Antibody variants against an Enterococcus PTS EIIB domain

The target was a PTS EIIB type-3 domain-containing protein from Enterococcus. Its site was a patch of helices and loops mixing hydrophobic and charged side chains.

Target sequence: MLVYICCAGGMISSMFCQKIAKAADPKEVYFGQLHDVIADFQNLSATYSTLIAYGGEGEITKLSVEPIFKPYVDRVMVCPQVRYKTASLQKLLSPLDIPCMDIDMKTFGNMNGEKALRDILDFKQET

Starting antibody Fv: VH: QVQLVQSGAEVKKPGSSVKVSCKASGGSVRYAFISWVRQAPGQGLEYLGEVIFKKMRANYNKKFKGRVTITADKSTSTAYMELSSLRSEDTAVYYCARDDGAIIYTLGGAAYWGQGTMVTVSS VL: DVVMTQSPLSLPVTLGQPASISCRSSQSLDGLWGLRYLNWFQQRPGQSPRRLIYKVSDRDSGVPDRFSGSGSGTDFTLKISRVEAEDVGVYYCMQSLLSPYTFGQGTKLEIK

Backbone model:
């Protein structure tokens, strides 16, 4: 399963992903920037049960949804700083049956990696 | 190593349906995309849609939505394409095709092809 | 839908001479991260199509190095440096950037 976490600016999403990584079994979960995860997808998906990619909302465009999101991405999680974009991202992603939802503001604000990871894993069965 | 073997030729009457199978062998289908492409006699190639085994989901060319159904069976490594309400214009060779595992730049790019299935629609 | 237009549609070539096939798309095929979703296929008489080139210029395994692809944006070219008898067939370009994926009309290569 590949989950994409998008925020404004890569540093903030990277810090949040690091909190998720610390809560996860490193043999089962891989973390990386979207480009890096996609570039090595076959190897990573054979090695890890869960892939968590991070980056900006600007990676989700009319030109990227077909070649990048359709084949690889199972779910998109939107950080509070860019939640005003969620409706437009859903418009691009819903035709591909890719859920796009806001990260809980309290979970993100507290950098609660354990809660975030649990929320990601609980949605695994719905994709 | 990867091989795609399709079901045999079919002769159908207008208004009926046809279901073509495509069995993959020589590799895992766990992350495979199986695409369907047709070619009318003397004509070019036309994409119908695909099934994504990882997601167990079909995507369709909107031109055929409502008439084409694409499915997959992981246990037999087989994809199926069913075309309903057949017309004489649907007379074509139907191909299945699969990616080579380098999905980022070959999505729908069809690295391996089946032998084709001739479907003839005549009254 | 993205329209793919090939030129020429018929290409008679003398054995051992170069051949060049043009493919134009109705919009740019440049994707995110510089990825370009342009593919070339060969269909020999009576056979299934075979992919020759992906990502504009990358040859598939087993494809001779006399085949090369180039281009960017909307303009793409397949070149055969020295045509051999086995190269007879129809060549198709295809875009896989936007659904539905679309093919050019085909270019029939024949030996003079």
């Amino acid at each position: 399963m590949l989950v994409y976490i998008c925020c404004a600016g890569g540093m903030i999403s990277s810090m949040f992903c690091q909190k998720i990584a610390k809560a996860a079994d490193p043999k089962e979960v891989y973390f990386g920037q979207l480009h890096d995860v996609i570039a090595d997808f076959q190897n990573l998906s054979a090695t890890y049960s869960t892939l968590i990619a991070y980056g900006g909302e600007g990676e989700i465009t009319k030109l990227s949804v077909e070649p990048i999101f359709k084949p690889y991405v199972d779910r998109v999680m939107v950080c509070p700083q860019v939640r005003y974009k969620t409706a437009s991202l859903q418009k691009l992603l819903s035709p591909l049956d890719i859920p796009c939802m806001d990260i809980d503001m309290k979970t993100f604000g507290n950098m609660n990696g354990e809660k975030a990871l649990r929320d990601i894993l609980d949605f695994k069965q719905e994709t | 190593q990867v091989q795609l073997v399709q079901s045999g030729a079919e002769v159908k009457k207008p208004g009926s349906s046809v279901k073509v199978s495509c069995k993959a062998s020589g590799g895992s289908v766990r992350y495979a995309f199986i695409s369907w492409v047709r070619q009318a006699p003397g004509q070019g190639l036309e994409y119908l849609g695909e099934v994504i085994f990882k997601k167990m989901r079909a995507n369709y060319n909107k031109k055929f939505k409502g008439r084409v159904t694409i499915t997959a069976d992981k246990s037999t490594s087989t994809a199926y394409m069913e075309l309903s309400s057949l017309r004489s214009e649907d007379t074509a060779v139907y191909y299945c095709a699969r990616d080579d595992g380098a999905i980022i730049y070959t999505l729908g790019g069809a690295a391996y092809w089946g032998q084709g299935t001739m479907v003839t629609v005549s009254s | 839908d993205v329209v793919m237009t090939q030129s020429p549609l018929s290409l008679p070539v003398t054995l051992g001479q170069p051949a060049s096939i043009s493919c134009r798309s109705s919009q740019s095929l440049d994707g995110l991260w510089g990825l370009r979703y342009l593919n070339w296929f060969q269909q020999r008489p009576g056979q299934s199509p075979r992919r020759l080139i992906y990502k504009v210029s990358d040859r598939d395994s087993g494809v001779p190095d006399r085949f090369s692809g180039s281009g960017s944006g909307t303009d793409f070219t397949l070149k055969i440096s020295r045509v051999e008898a086995e190269d007879v067939g129809v060549y198709y370009c295809m875009q896989s950037l936007l659904s539905p994926y679309t093919f050019g009309q085909g270019t029939k290569l024949e030996i003079k």

Numbering runs sequentially along each chain. Binder residues are marked heavy or light, and all others belong to the target. Structures and outcomes alike were computed rather than measured. Each step was compared with the template, the best design up to that point.

The first step combined light D30Y and light W33N. The aspartate had only grazed L63, while the tryptophan lay against L34, H35, I38, E59 and I68 and hydrogen-bonded to E59. In silico, affinity declined sharply, and the pair was dropped. The variant could not be placed reliably on the target. Removing a large ring from a partly hydrophobic patch was a plausible cause, though neither replacement was tried alone.

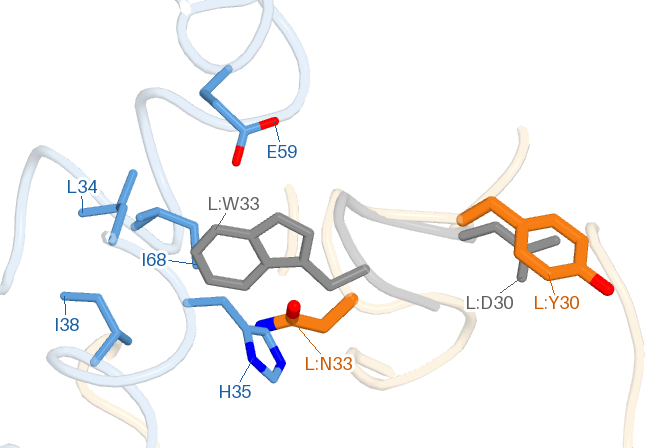
Light W33N and D30Y laid onto the earlier pose near L34, H35, I38, E59 and I68, with old side chains gray, new ones orange and target residues blue. Dashes in these pictures mark polar contacts in a single prediction; the text counts only contacts that most of the models share.

Heavy K54R replaced a lysine that rested on F41 and formed a salt bridge with D74. It probably left the binder holding the target far more tightly, and it entered the template. Arginine kept both contacts and added hydrogen bonds to the backbone of P71 and Y72, while heavy Y31 gained contacts with Q42 and S45. The branched guanidinium group apparently served more partners than lysine's single amine could.

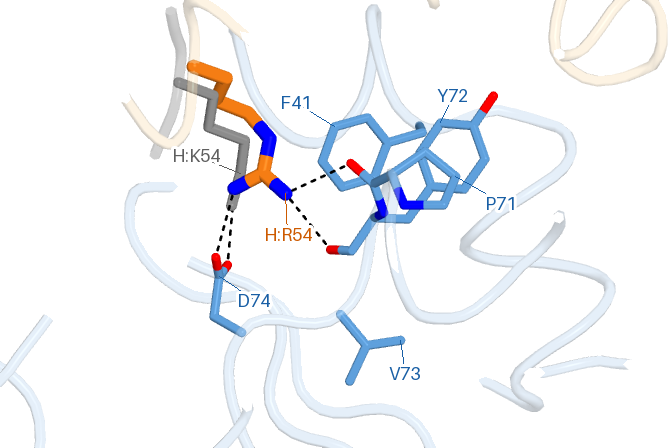
Heavy K54R with F41, P71, Y72 and D74.

Heavy L107K put a charge where leucine had touched P71 and Y72. The predicted call was flat binding, so leucine stayed. Lysine formed a salt bridge with E66 and met P67 and P71, but sat close to K70, which lost its hydrogen bond with light Y101. Attraction and repulsion may have cancelled.

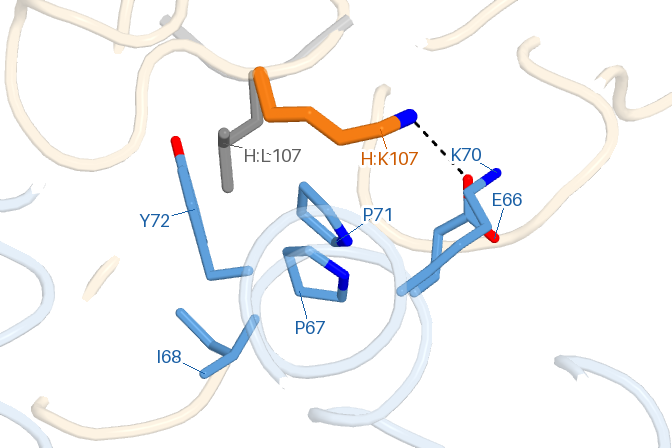
Heavy L107K with E66, P67, K70 and P71.

Light Y37E exchanged a tyrosine that leaned on P67. Set against the template, the variant was inferior in modelled binding and was not kept. Glutamate found no lasting partner. Light L97 picked up P67, but heavy Y31 lost its packing with S45 and heavy I104 with I38. An aromatic ring presumably suited the nonpolar proline better than a carboxylate did.

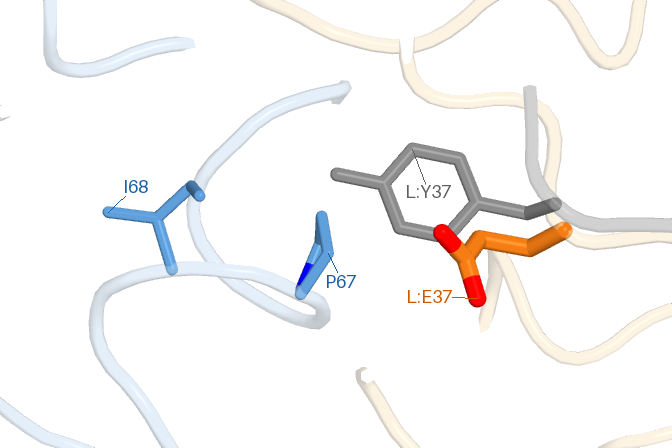
Light Y37E with P67 and I68.

Light S99K lengthened a serine that only brushed E66. It was judged likely to be highly detrimental to binding and was discarded. No dependable pose emerged, so contacts could not explain the loss. Crowding or repulsion from nearby K70 were possibilities.

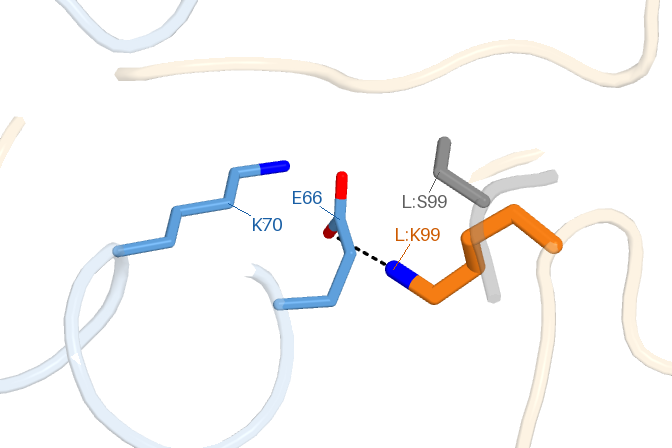
Light S99K with E66 and K70.

Heavy Y31L and heavy I103S came together. The tyrosine had touched F41, Q42 and S45, hydrogen-bonding to the last, while the isoleucine had no consistent contact. Computed affinity improved, and both joined the template. Leucine retained F41 and Q42, and serine just reached Y72. Heavy R30 gained hydrogen bonds to S45 and the Q42 backbone, and light W33 gained contact with I38, though heavy I104 lost A39. Smaller side chains may have let the loops settle differently, but neither replacement could be credited separately.

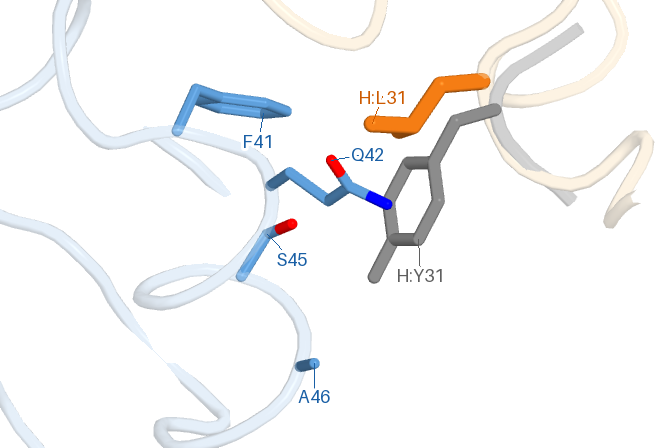
Heavy Y31L with F41, Q42, S45 and A46.

Heavy I52V trimmed one carbon from an isoleucine lying against K70. This probably left the target less tightly bound, and isoleucine was retained. Valine made no persistent contact, which suggested it was too short to reach the lysine.

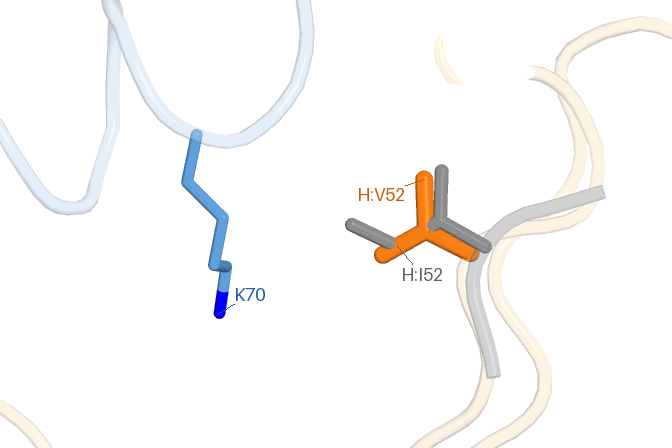
Heavy I52V with K70.

The next step paired heavy I52L with heavy R54K. Isoleucine had touched K70, and arginine had lain against F41 and Y72, bonded to the P71 and Y72 backbone and paired with D74. The prediction was that binding went steeply down, and the template stood. Leucine only skimmed K70 and P71, while lysine kept F41 and D74 without the backbone bonds. Heavy R30, K55 and G101 each lost a hydrogen bond too. Undoing the earlier arginine gain likely explained much of this, although leucine may have contributed.

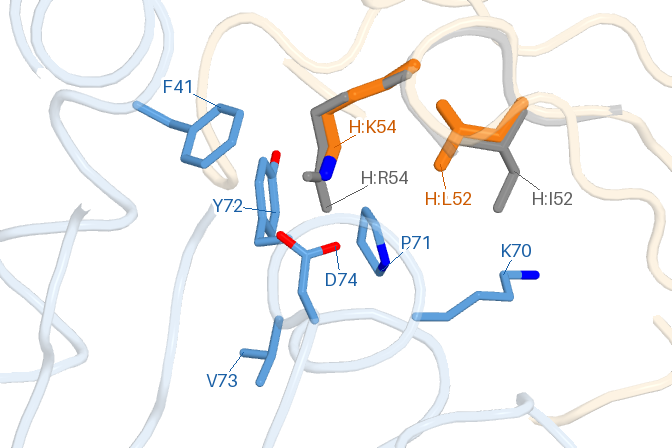
Heavy I52L and R54K with F41, K70, P71, Y72 and D74.

Heavy L107W enlarged the leucine that, in this template, rested on P71. In predicted binding the variant was indistinguishable from the template, and it was not adopted. Tryptophan held no stable contact, implying that packing at this position contributed little.

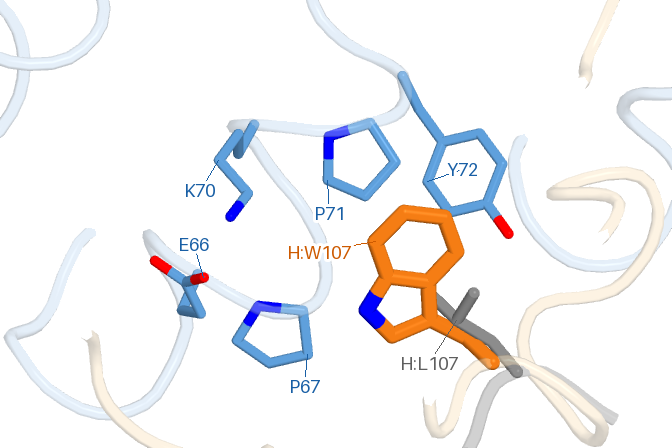
Heavy L107W with P67, P71 and Y72.

Heavy R30M was tried with heavy Y105F. The arginine had hydrogen-bonded to S45 and the Q42 backbone and touched A46, whereas the tyrosine only grazed H35 and A39. The pair was likely detrimental to binding and was set aside. Neither new side chain engaged the target steadily, and heavy G101 lost its backbone bond to Y72. Methionine's inability to donate side-chain hydrogen bonds offered one explanation, but this step did not separate the two replacements.

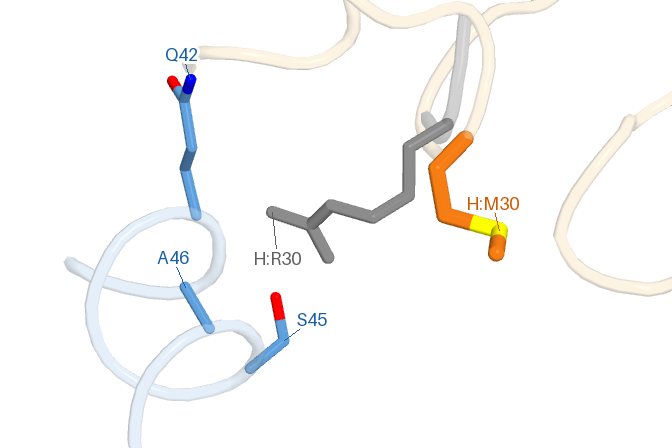
Heavy R30M with Q42, S45 and A46.

Heavy R30Q changed that arginine alone, with its contacts to Q42, S45 and A46. In silico, affinity declined, so arginine remained. Glutamine can donate hydrogen bonds, yet it made no lasting contact. The position seemed to need arginine's reach, its charged tip, or both.

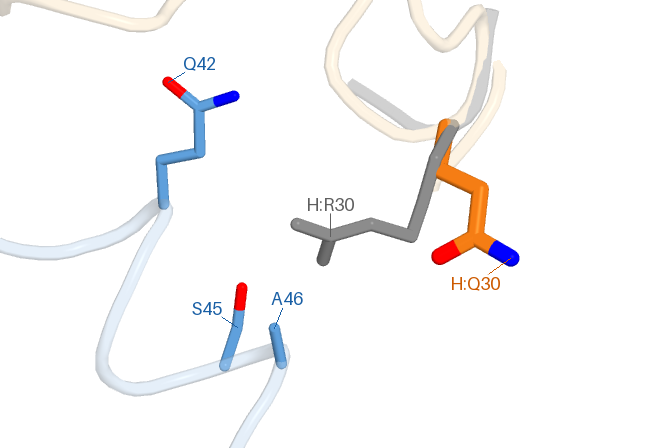
Heavy R30Q with Q42, S45 and A46.

Heavy I52Q and heavy R54I replaced the isoleucine on K70 and the arginine that engaged F41, P71, Y72 and D74. Together they probably left binding much weaker, and neither was kept. Glutamine hydrogen-bonded to the P71 backbone, but the new isoleucine had no regular partner. Heavy K55 took up the D74 salt bridge and heavy F33 met K70, while heavy R30, K55 and R57 each lost a bond to target backbone. Pairing with D74 was apparently no substitute for the wider network.

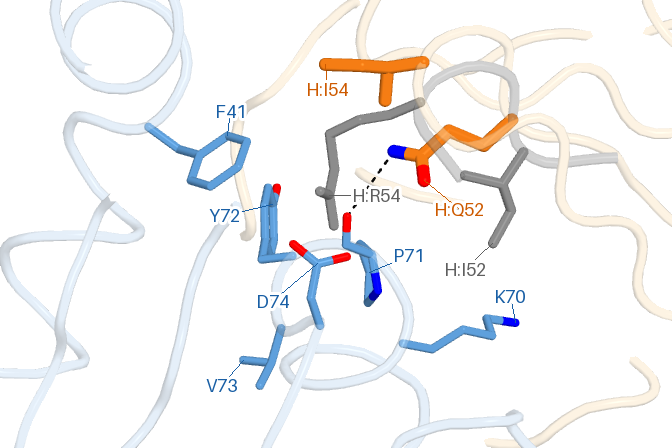
Heavy I52Q and R54I with F41, K70, P71, Y72 and D74.

Heavy R57K altered an arginine that bonded to the P95 and L96 backbone, lay along L96 and D97, and formed a salt bridge with D97. The computed call was flat binding, and the template was unchanged. Lysine kept only the packing and salt bridge with D97, so these backbone bonds looked dispensable.

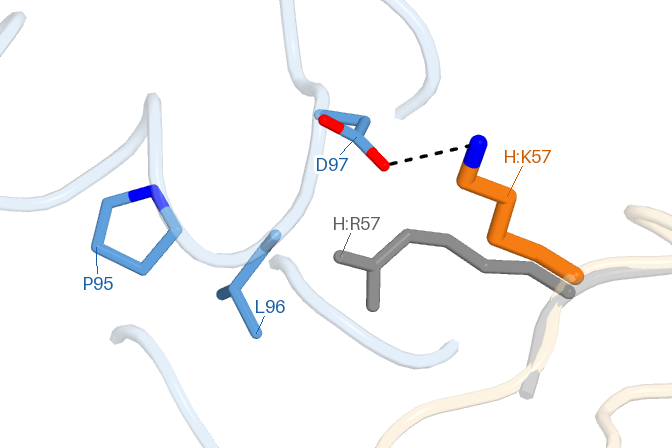
Heavy R57K with P95, L96 and D97.

Heavy R54Y put an aromatic ring in place of the arginine spanning F41, P71, Y72 and D74. Against the template, its modelled binding was inferior, and it was dropped. Tyrosine still touched F41 and hydrogen-bonded to the M1 backbone, while heavy K55 came against D74. These contacts presumably fell short of the lost salt bridge and bonds to P71 and Y72.

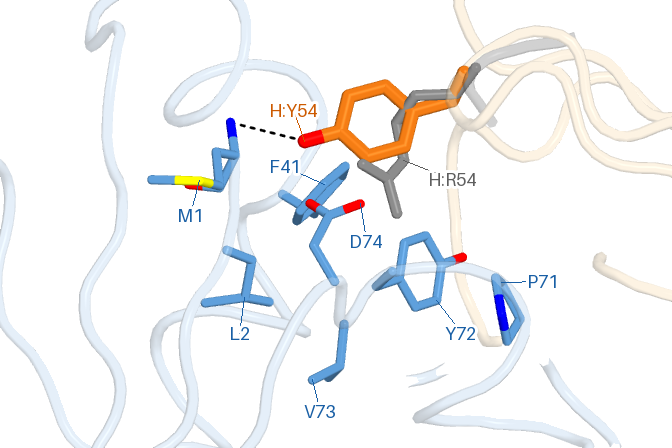
Heavy R54Y with M1, F41, P71, Y72 and D74.

Heavy A102V added bulk to an alanine touching Q42. It was likely neutral for binding, and alanine stayed. Valine touched the same residue, and heavy G101 lost its backbone bond to Y72 at no evident cost. The extra carbons seemed to find nothing new to cover.

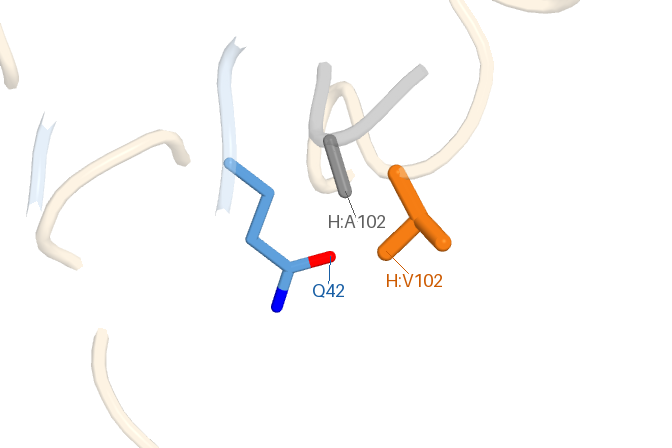
Heavy A102V with Q42.

Light D58N neutralized an aspartate that had no sustained contact with the target. In silico, affinity improved, and the replacement entered the template. Asparagine also stayed clear of the target, but heavy A102 gained backbone-to-backbone hydrogen bonds with F41 and Q42, and heavy S103 bonded to the A39 backbone. Removing the charge may have influenced the third heavy loop indirectly, though the contacts did not show how.

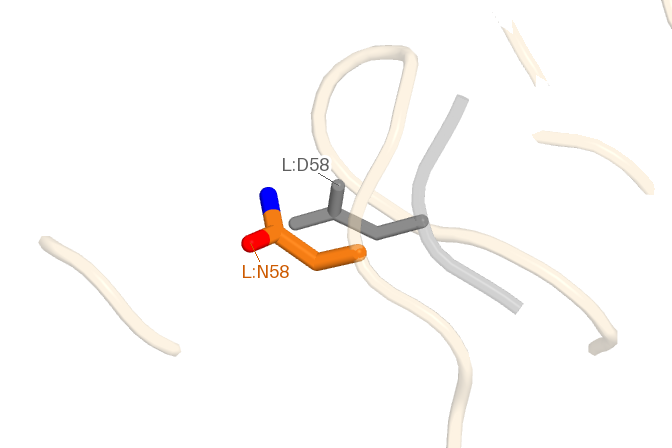
Light D58N, with no target residue close enough to draw.

Heavy A102G removed the methyl group from the alanine that touched Q42 and bonded through its backbone to F41 and Q42. It probably left the target just as tightly bound, and it was not carried forward. Glycine lost the packing but kept both hydrogen bonds. Together with the valine result, this suggested that the side chain mattered little here.

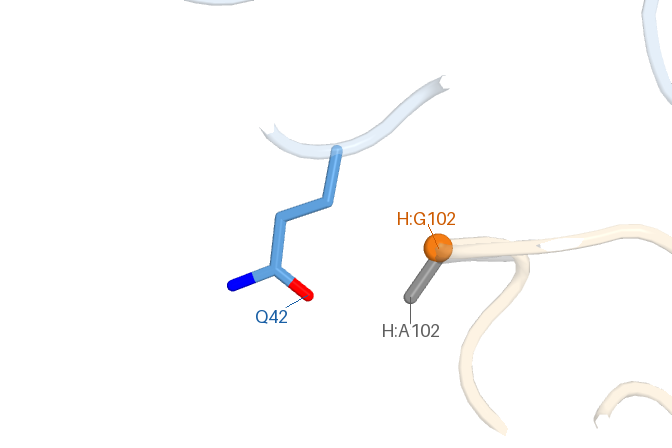
Heavy A102G with Q42.

The best design carried heavy Y31L, heavy K54R, heavy I103S and light D58N. Its interface was modelled with confidence, and its predicted binding was far better than that of the starting design.

Final sequence: VH: QVQLVQSGAEVKKPGSSVKVSCKASGGSVRLAFISWVRQAPGQGLEYLGEVIFRKMRANYNKKFKGRVTITADKSTSTAYMELSSLRSEDTAVYYCARDDGASIYTLGGAAYWGQGTMVTVSS VL: DVVMTQSPLSLPVTLGQPASISCRSSQSLDGLWGLRYLNWFQQRPGQSPRRLIYKVSNRDSGVPDRFSGSGSGTDFTLKISRVEAEDVGVYYCMQSLLSPYTFGQGTKLEIK

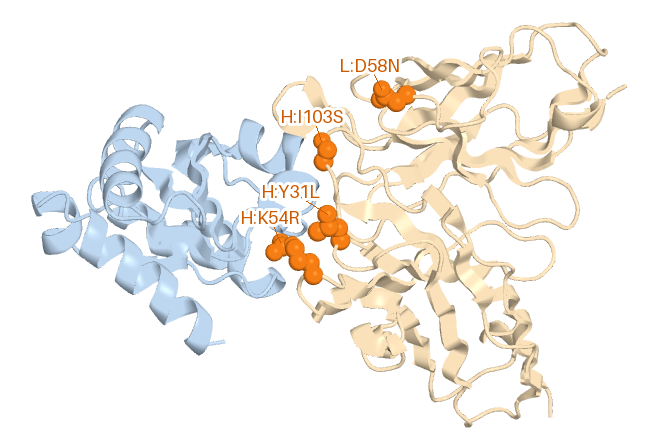
The whole final complex, with the target pale blue, the binder pale orange and side chains that differ from the start as orange spheres.

Overall, the predictions favored arginine at heavy 54, where one side chain linked F41, D74 and the P71 and Y72 backbone. They also favored arginine at heavy 30 to reach Q42 and S45, isoleucine at heavy 52 against K70, tyrosine at light 37 over P67, and neutral asparagine at light 58. Tryptophan at light 33 on the patch around L34 and I68, leucine at heavy 31 and serine at heavy 103 were supported only by paired replacements. Heavy 102 and 107 tolerated the alternatives tried, and heavy 57 accepted either arginine or lysine beside D97. The predictions argued against replacing the arginines at heavy 30 and 54, shortening heavy 52, or placing glutamate at light 37 or lysine at light 99.